A minibinder for a bacterial acyl-CoA thioesterase

An arginine on a loop of the target, flanked by a glycine and two serines, offers a binder a positive charge, a long side chain to lie against and backbone groups for hydrogen bonding. The target is an acyl-CoA thioesterase from an Acidobacteriaceae bacterium, and the binder has 91 residues. All structures and binding effects described here are computed, and none has been measured.

Target sequence: MKARANNSPKQMPRRERFRFETRIRFIDTDASGRIHYTAMFRYFESAEIEFMRTLGISYSGGGDYAFPRVHVDCDFMLAIKHDDLVEIEVSLRKLGRSSMRLEFQTYMGDALAAKGAVVIVCMDRRTGRPLTIPEELRSKLSSALSNSEA

Starting binder: MEIWFLAMELEDGDREAEIFLVREDGRNRLFVTVYPDDDDDDDDDDDDVVEIDVEFDPDDRDELEAILSTLPFSREELDEVLDGIEEYAAQ

Structure prediction before any mutation:
Amino acid sequence: MKARANNSPKQMPRRERFRFETRIRFIDTDASGRIHYTAMFRYFESAEIEFMRTLGISYSGGGDYAFPRVHVDCDFMLAIKHDDLVEIEVSLRKLGRSSMRLEFQTYMGDALAAKGAVVIVCMDRRTGRPLTIPEELRSKLSSALSNSEA
Amino acid sequence: MEIWFLAMELEDGDREAEIFLVREDGRNRLFVTVYPDDDDDDDDDDDDVVEIDVEFDPDDRDELEAILSTLPFSREELDEVLDGIEEYAAQ
């Protein structure tokens, strides 16, 4: 199943939250039938990619920039099992000069089953020095920066 | 190459800091940027940015603290940064 943004929601008073719907695949579970603890990060990545696509940001293509991940975390609140239907909410919570923080909340129905985060930094691919996020990219990301409401 | 990163919102609420410790080929490089929170135009923001870009010796703790003390950190913020660097360097 693919993510469905509600008809490209209007952005006038506040941003609509982005959710990515998917089913937990058998290959991603352990012998108990629960999601393998590392597999959630791959589901976060899938949700992140679709979130970025709604902003017109593609991970394809080279350049002088590197965007390494320097932090990942996940807390599990409920057991997530093979074939469960989940929605992963993706939020851009912070946009720094050379960094960004994405947060993820995985829901089964109305219940929060997992939550996590990823920190991505912008660096010069050749020298390994931090770089200011390019203005074209910052412009797209800024449109999605979520206010602290949770 | 190994990267340690810390971002912090400074206690005055008006500024943020980004701290990078980059390890490569036995060299330790420290990058710190302190910049105003997002309330002004691009042009003005560059004038208010404080940056450090130094190579440091992990055996010279007094020098590292002296370098970081030039930045507009509160005592608690300075201690948080120093603690993070020390934990990372001990690995």
């Amino acid at each position: 199943m693919k993510a469905r943004a509600n008809n490209s929601p209007k952005q006038m008073p506040r941003r609509e939250r982005f959710r990515f719907e998917t089913r937990i695949r058998f290959i991603d579970t352990d012998a108990s039938g629960r999601i393998h603890y590392t597999a959630m990060f791959r589901y976060f990545e899938s949700a992140e990619i679709e979130f970025m696509r709604t902003l017109g940001i593609s991970y394809s293509g080279g350049g002088d920039y590197a965007f390494p991940r320097v932090h990942v975390d996940c807390d599990f609140m409920l057991a997530i099992k093979h074939d469960d239907l989940v929605e992963i909410e993706v939020s851009l919570r912070k946009l720094g000069r050379s960094s960004m923080r994405l947060e993820f909340q995985t829901y089964m129905g109305d219940a929060l089953a997992a939550k996590g985060a990823v920190v991505i930094v912008c660096m010069d691919r050749r020298t390994g020095r931090p770089l200011t996020i390019p203005e074209e990219l910052r412009s797209k990301l800024s449109s999605a920066l979520s206010n602290s409401e949770a | 190459m190994e990267i340690w990163f810390l971002a912090m919102e400074l206690e005055d609420g008006d500024r943020e800091a980004e701290i990078f410790l980059v390890r490569e080929d036995g060299r330790n490089r420290l990058f710190v940027t302190v910049y105003p929170d997002d309330d002004d135009d691009d042009d003005d923001d560059d004038d208010d940015v404080v940056e450090i870009d130094v190579e440091f010796d992990p055996d010279d703790r007094d020098e590292l603290e002296a370098i970081l003390s030039t930045l507009p950190f509160s005592r608690e913020e300075l201690d948080e940064v120093l603690d993070g660097i020390e934990e990372y360097a001990a690995q």

That arginine is Arg97. The site also includes the target's Lys94 and Arg129, and a hydrophobic patch around Val70, Val119, Val121 and Met123. Substitutions are always in the binder. Each variant is made from, and compared with, the best design so far, called the template.

Do R29D and D53E together hurt or help predicted binding? They hurt it badly. On neighboring binder strands, Arg29 sits near the like charge of the target's Arg129, while Asp53 forms a salt bridge with it. Another acid looks favorable here, yet the variant has no reliable binding pose, and the original contacts do not explain why.

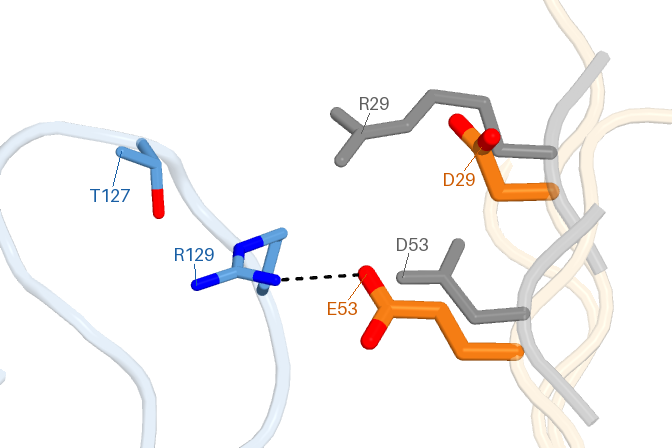
D53E and R29D near the target's Thr127 and Arg129, with old side chains gray, new ones orange and target residues blue. These views use one predicted model apiece and draw its polar contacts as dashes; some don't hold up in repeat predictions, and the text doesn't count them.

Is the interaction likely to be reinforced by E18D and T33S? No, it is likely much undermined. The binder's Glu18, on strand 2, hydrogen-bonds to the target's Ser99 and the backbone of Arg97 and Ser98, whereas Thr33, on strand 3, only grazes Arg97. The variant cannot be placed with confidence. Aspartate keeps the charge but may be too short to reach those partners.

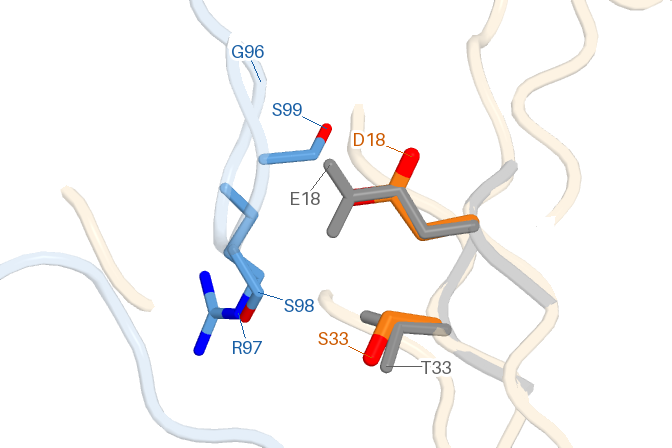
E18D and T33S, overlaid on the template's pose, with target residues Gly96 to Ser99.

In what direction, if any, would F31P and Y35R move modelled binding? Sharply downward. On binder strand 3, Phe31 rests against the target's Arg129 and Pro130, and Tyr35 lies along Arg97 and hydrogen-bonds to its backbone. No convincing pose remains. Proline may disrupt the strand, and the new arginine may repel Arg97.

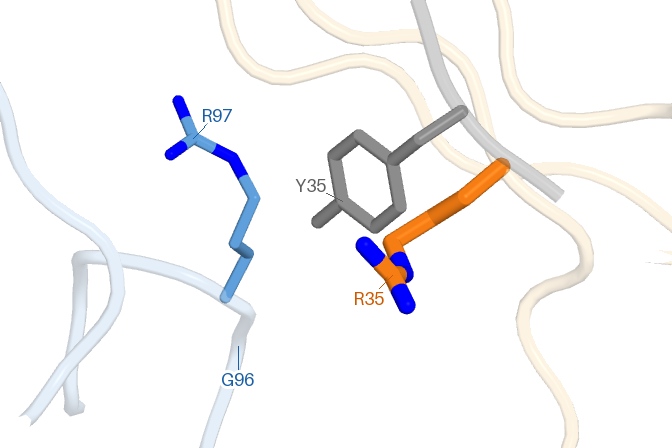
Y35R beside the target's Gly96 and Arg97.

Do I3Y and E18S reduce the binder's predicted affinity? Yes, it seems to fall steeply. The binder's Ile3, on strand 1, nestles against the target's Pro68, Val70 and Met123. Tyrosine may be too bulky there, while serine lacks the reach and charge of Glu18. With no dependable pose, neither explanation can be singled out.

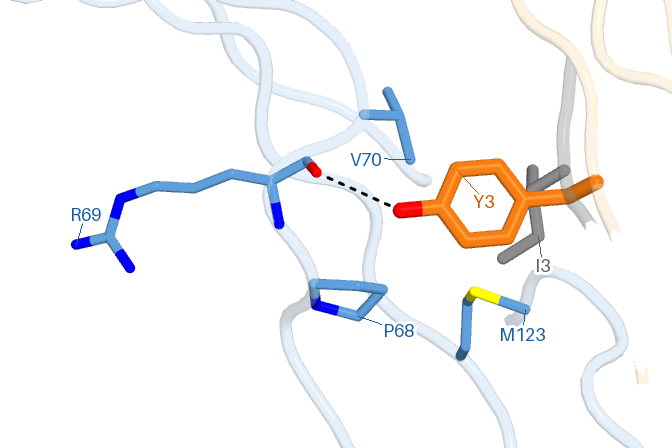
I3Y with the target's Pro68, Arg69, Val70 and Met123.

Are T33D and Y35I expected to hurt or help binding? They hurt it. The binder's Asp33 gains a salt bridge with the target's Arg97, and Glu18 now touches Gly96. Ile35 still lies against Arg97, but the tyrosine's hydrogen bond to the target backbone is gone. That loss may outweigh the new charge pair.

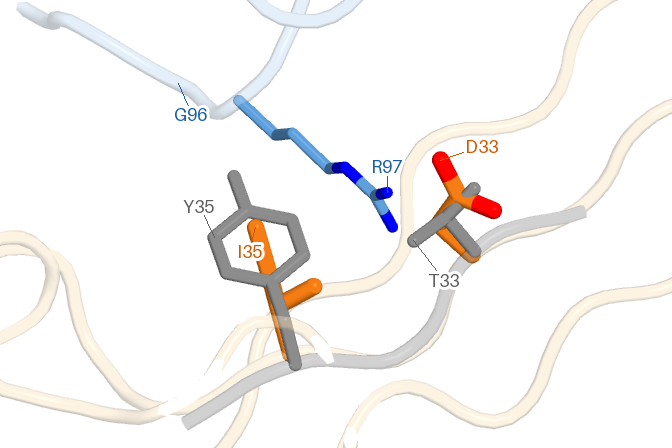
Y35I and T33D beside the target's Gly96 and Arg97.

Are E16D and E18L likely to strengthen the interaction? No, they likely weaken it greatly. The binder's Glu16, on strand 2, pairs with the target's Lys94, and a shorter acid may reach it less well. Leucine's side chain cannot make the hydrogen bonds of Glu18. The modelled complex becomes unreliable.

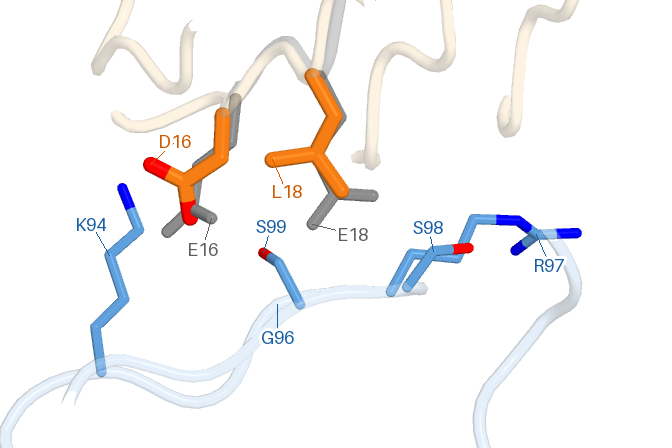
E18L and E16D, overlaid on the template's pose, with the target's Lys94 and Gly96 to Ser99.

Which way, if either, would I3L and F5V shift predicted binding? Far downward. The binder's Phe5, next to Ile3 on strand 1, covers the target's Val70, Ser99, Val119 and Val121. Both replacements are hydrophobic, yet no clear pose emerges. Valine probably covers too little of the patch, and leucine's different branching may also matter.

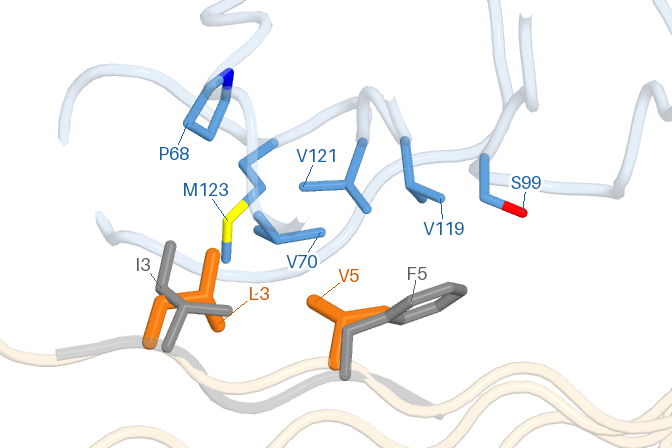
F5V and I3L, overlaid on the template's pose, with the target's Pro68, Val70, Val119, Val121 and Met123.

Do F5I and D42G lower computed affinity? Yes, it seems to drop a great deal. The binder's Ile5 only brushes the target residues that the phenylalanine pressed against, although Glu18 gains contact with Gly96. Binder loop position 42 has no lasting target contact before or after, so the missing ring is the likelier cause.

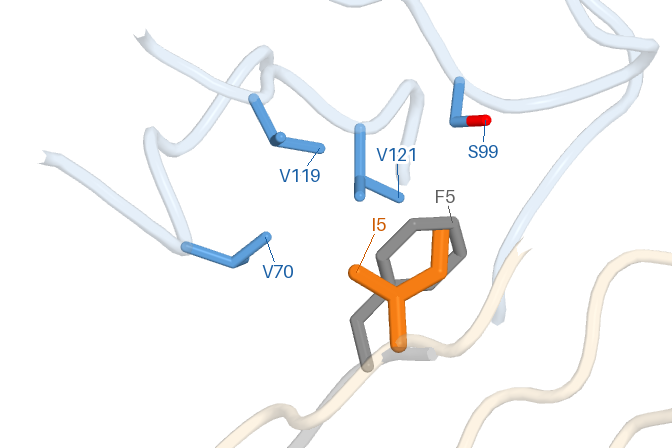
F5I against the target's Val70, Ser99, Val119 and Val121.

Do V22L and R29K hurt or help binding in the model? They hurt it severely. On binder strand 2, Leu22 rests on the target's Met123, which valine only skimmed, and Lys29 no longer stays near Arg129. Both look useful, but the binder's Glu51 loses its salt bridge with Arg97. These contacts explain so large a decline only in part.

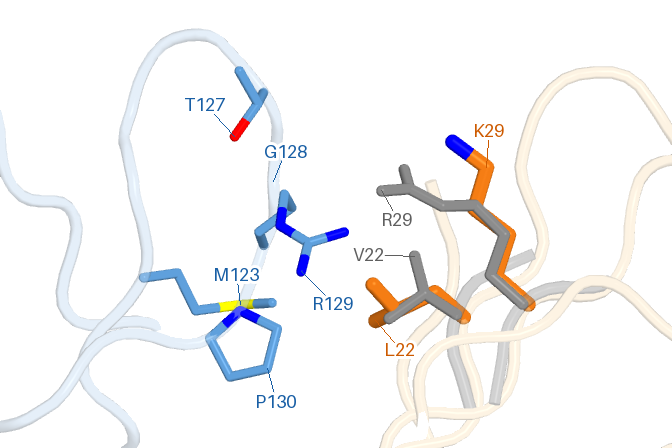
V22L and R29K with the target's Met123 and Thr127 to Pro130.

Is the interaction likely to be reinforced by E24L and D41G? Yes, it likely is. On binder strand 2, Glu24 has no stable target contact, whereas Leu24 settles against the target's Thr127, plausibly using its methyl group as a hydrophobic partner. Loop position 41 makes no persistent contact either way, though glycine could act through flexibility. This variant becomes the template.

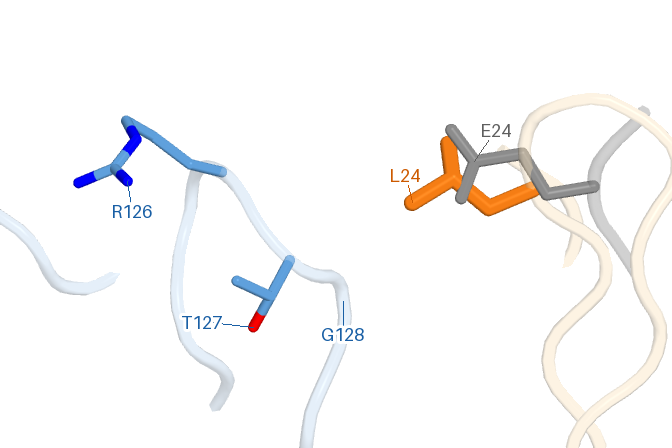
E24L beside the target's Arg126, Thr127 and Gly128.

In what direction would F5S and T33Y move expected binding, if at all? Steeply downward. Serine removes the binder's ring from the target's valine patch, and tyrosine adds bulk where Thr33 lightly touches Arg97. No trustworthy pose is found. The result fits a need for a large hydrophobic side chain at position 5, though Tyr33 could contribute.

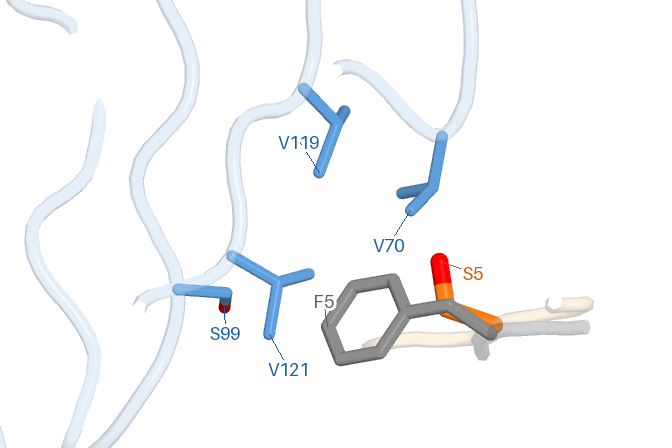
F5S with the target's Val70, Ser99, Val119 and Val121.

Do E18Y and R29W reduce predicted affinity? Yes, it seems to decrease sharply. In this template, the binder's Glu18 fits against the target's Gly96 to Ser98 and hydrogen-bonds along the backbone from Arg97 to Ser99. Tyrosine probably cannot mimic that carboxylate. Tryptophan removes the like charge near Arg129 but adds bulk, and the variant's placement is uncertain.

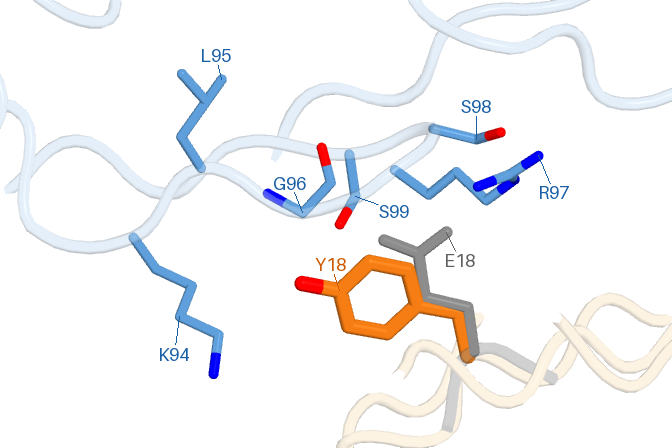
E18Y, overlaid on the template's pose, with target residues Lys94 to Ser99.

Are D40P and D53E predicted to hurt or help binding? They help. The binder's Asp40, in an acidic loop, has no regular target contact, but Pro40 lies against the target's Gly96 and Arg97 and makes a backbone hydrogen bond to Arg97. Proline's rigidity may help position the loop. Glu53 keeps the salt bridge with Arg129. Elsewhere, the binder's Arg29 gains a hydrogen bond to the Thr127 backbone, while its Glu9 loses a salt bridge with Lys94.

Both substitutions enter the template. Since D53E is tolerated here, R29D becomes the stronger suspect in their earlier pairing, although the background differs.

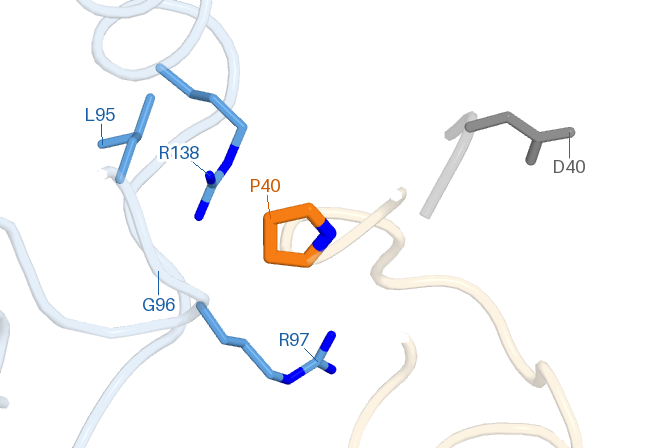
D40P, with the previous binder overlaid on the new pose, near the target's Leu95, Gly96, Arg97 and Arg138.

Are D42L and L78I likely to reinforce the interaction? Yes, they likely do. Binder loop position 42 by now hydrogen-bonds to the target's Arg97 through its backbone, and leucine preserves that bond. Position 78, in helix 2, stays off the interface. The binder's Thr33 now rests firmly on Arg97, and Pro40 reaches Arg138, so the benefit may be indirect. Both substitutions are carried forward.

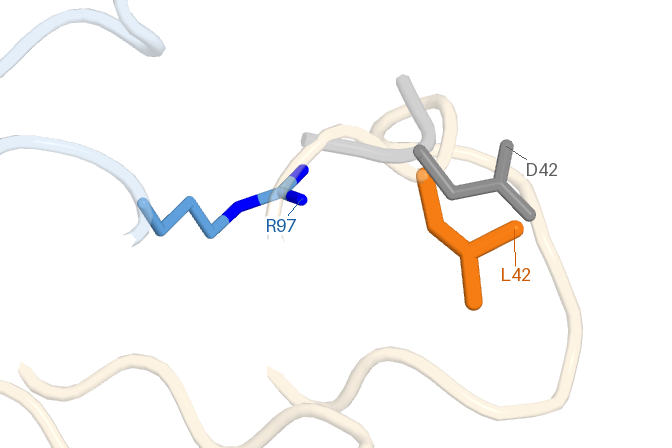
D42L beside the target's Arg97.

Where, if anywhere, would F31Y and D59R move modelled binding? It stays about level. The binder's Tyr31 lies against the target's Arg129 and Pro130 as phenylalanine does, suggesting that the ring is what matters. Loop position 59 makes no sustained contact, and the binder's Arg29 loses its hydrogen bond to Thr127. The template is unchanged.

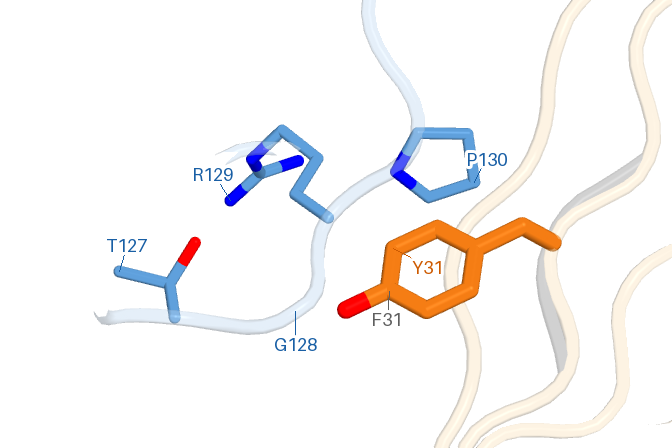
F31Y with target residues Thr127 to Pro130.

The best design carries E24L, D40P, D41G, D42L, D53E and L78I. It is predicted to bind far better than the starting binder, with a confidently modelled interface.

Final binder: MEIWFLAMELEDGDREAEIFLVRLDGRNRLFVTVYPDDDPGLDDDDDDVVEIEVEFDPDDRDELEAILSTLPFSREEIDEVLDGIEEYAAQ

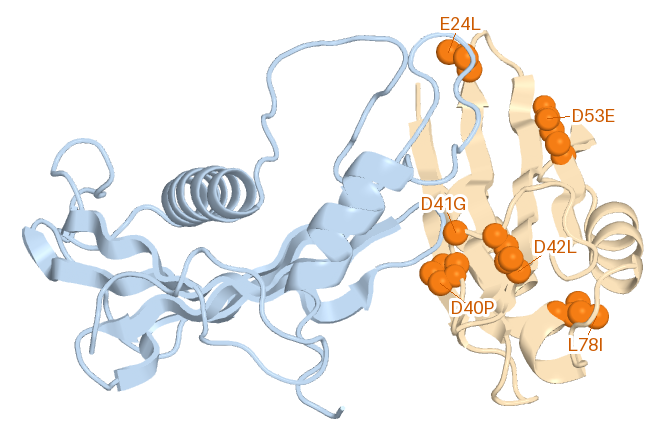
The final complex, with the target pale blue, the binder pale orange and side chains that differ from the start as orange spheres.

The predictions favor a binder that covers the target's hydrophobic patch with Ile3 and a large ring at position 5, and meets the Arg97 to Ser99 stretch with a glutamate at position 18. They favor surrounding Arg97 with the binder's Tyr35, Pro40, the backbone of position 42 and acids at 44 and 51. At the edges, the favored design sets Glu16 against the target's Lys94, Leu24 against Thr127, an acid at 53 against Arg129, and phenylalanine or tyrosine at 31 against Arg129 and Pro130.

The predictions discourage shrinking Phe5, replacing Glu18 or Tyr35, putting proline in strand 3, and removing Arg29 merely because it faces a like charge. Every substitution was tested in a pair, so these preferences remain inferences, best supported at binder positions 5 and 18.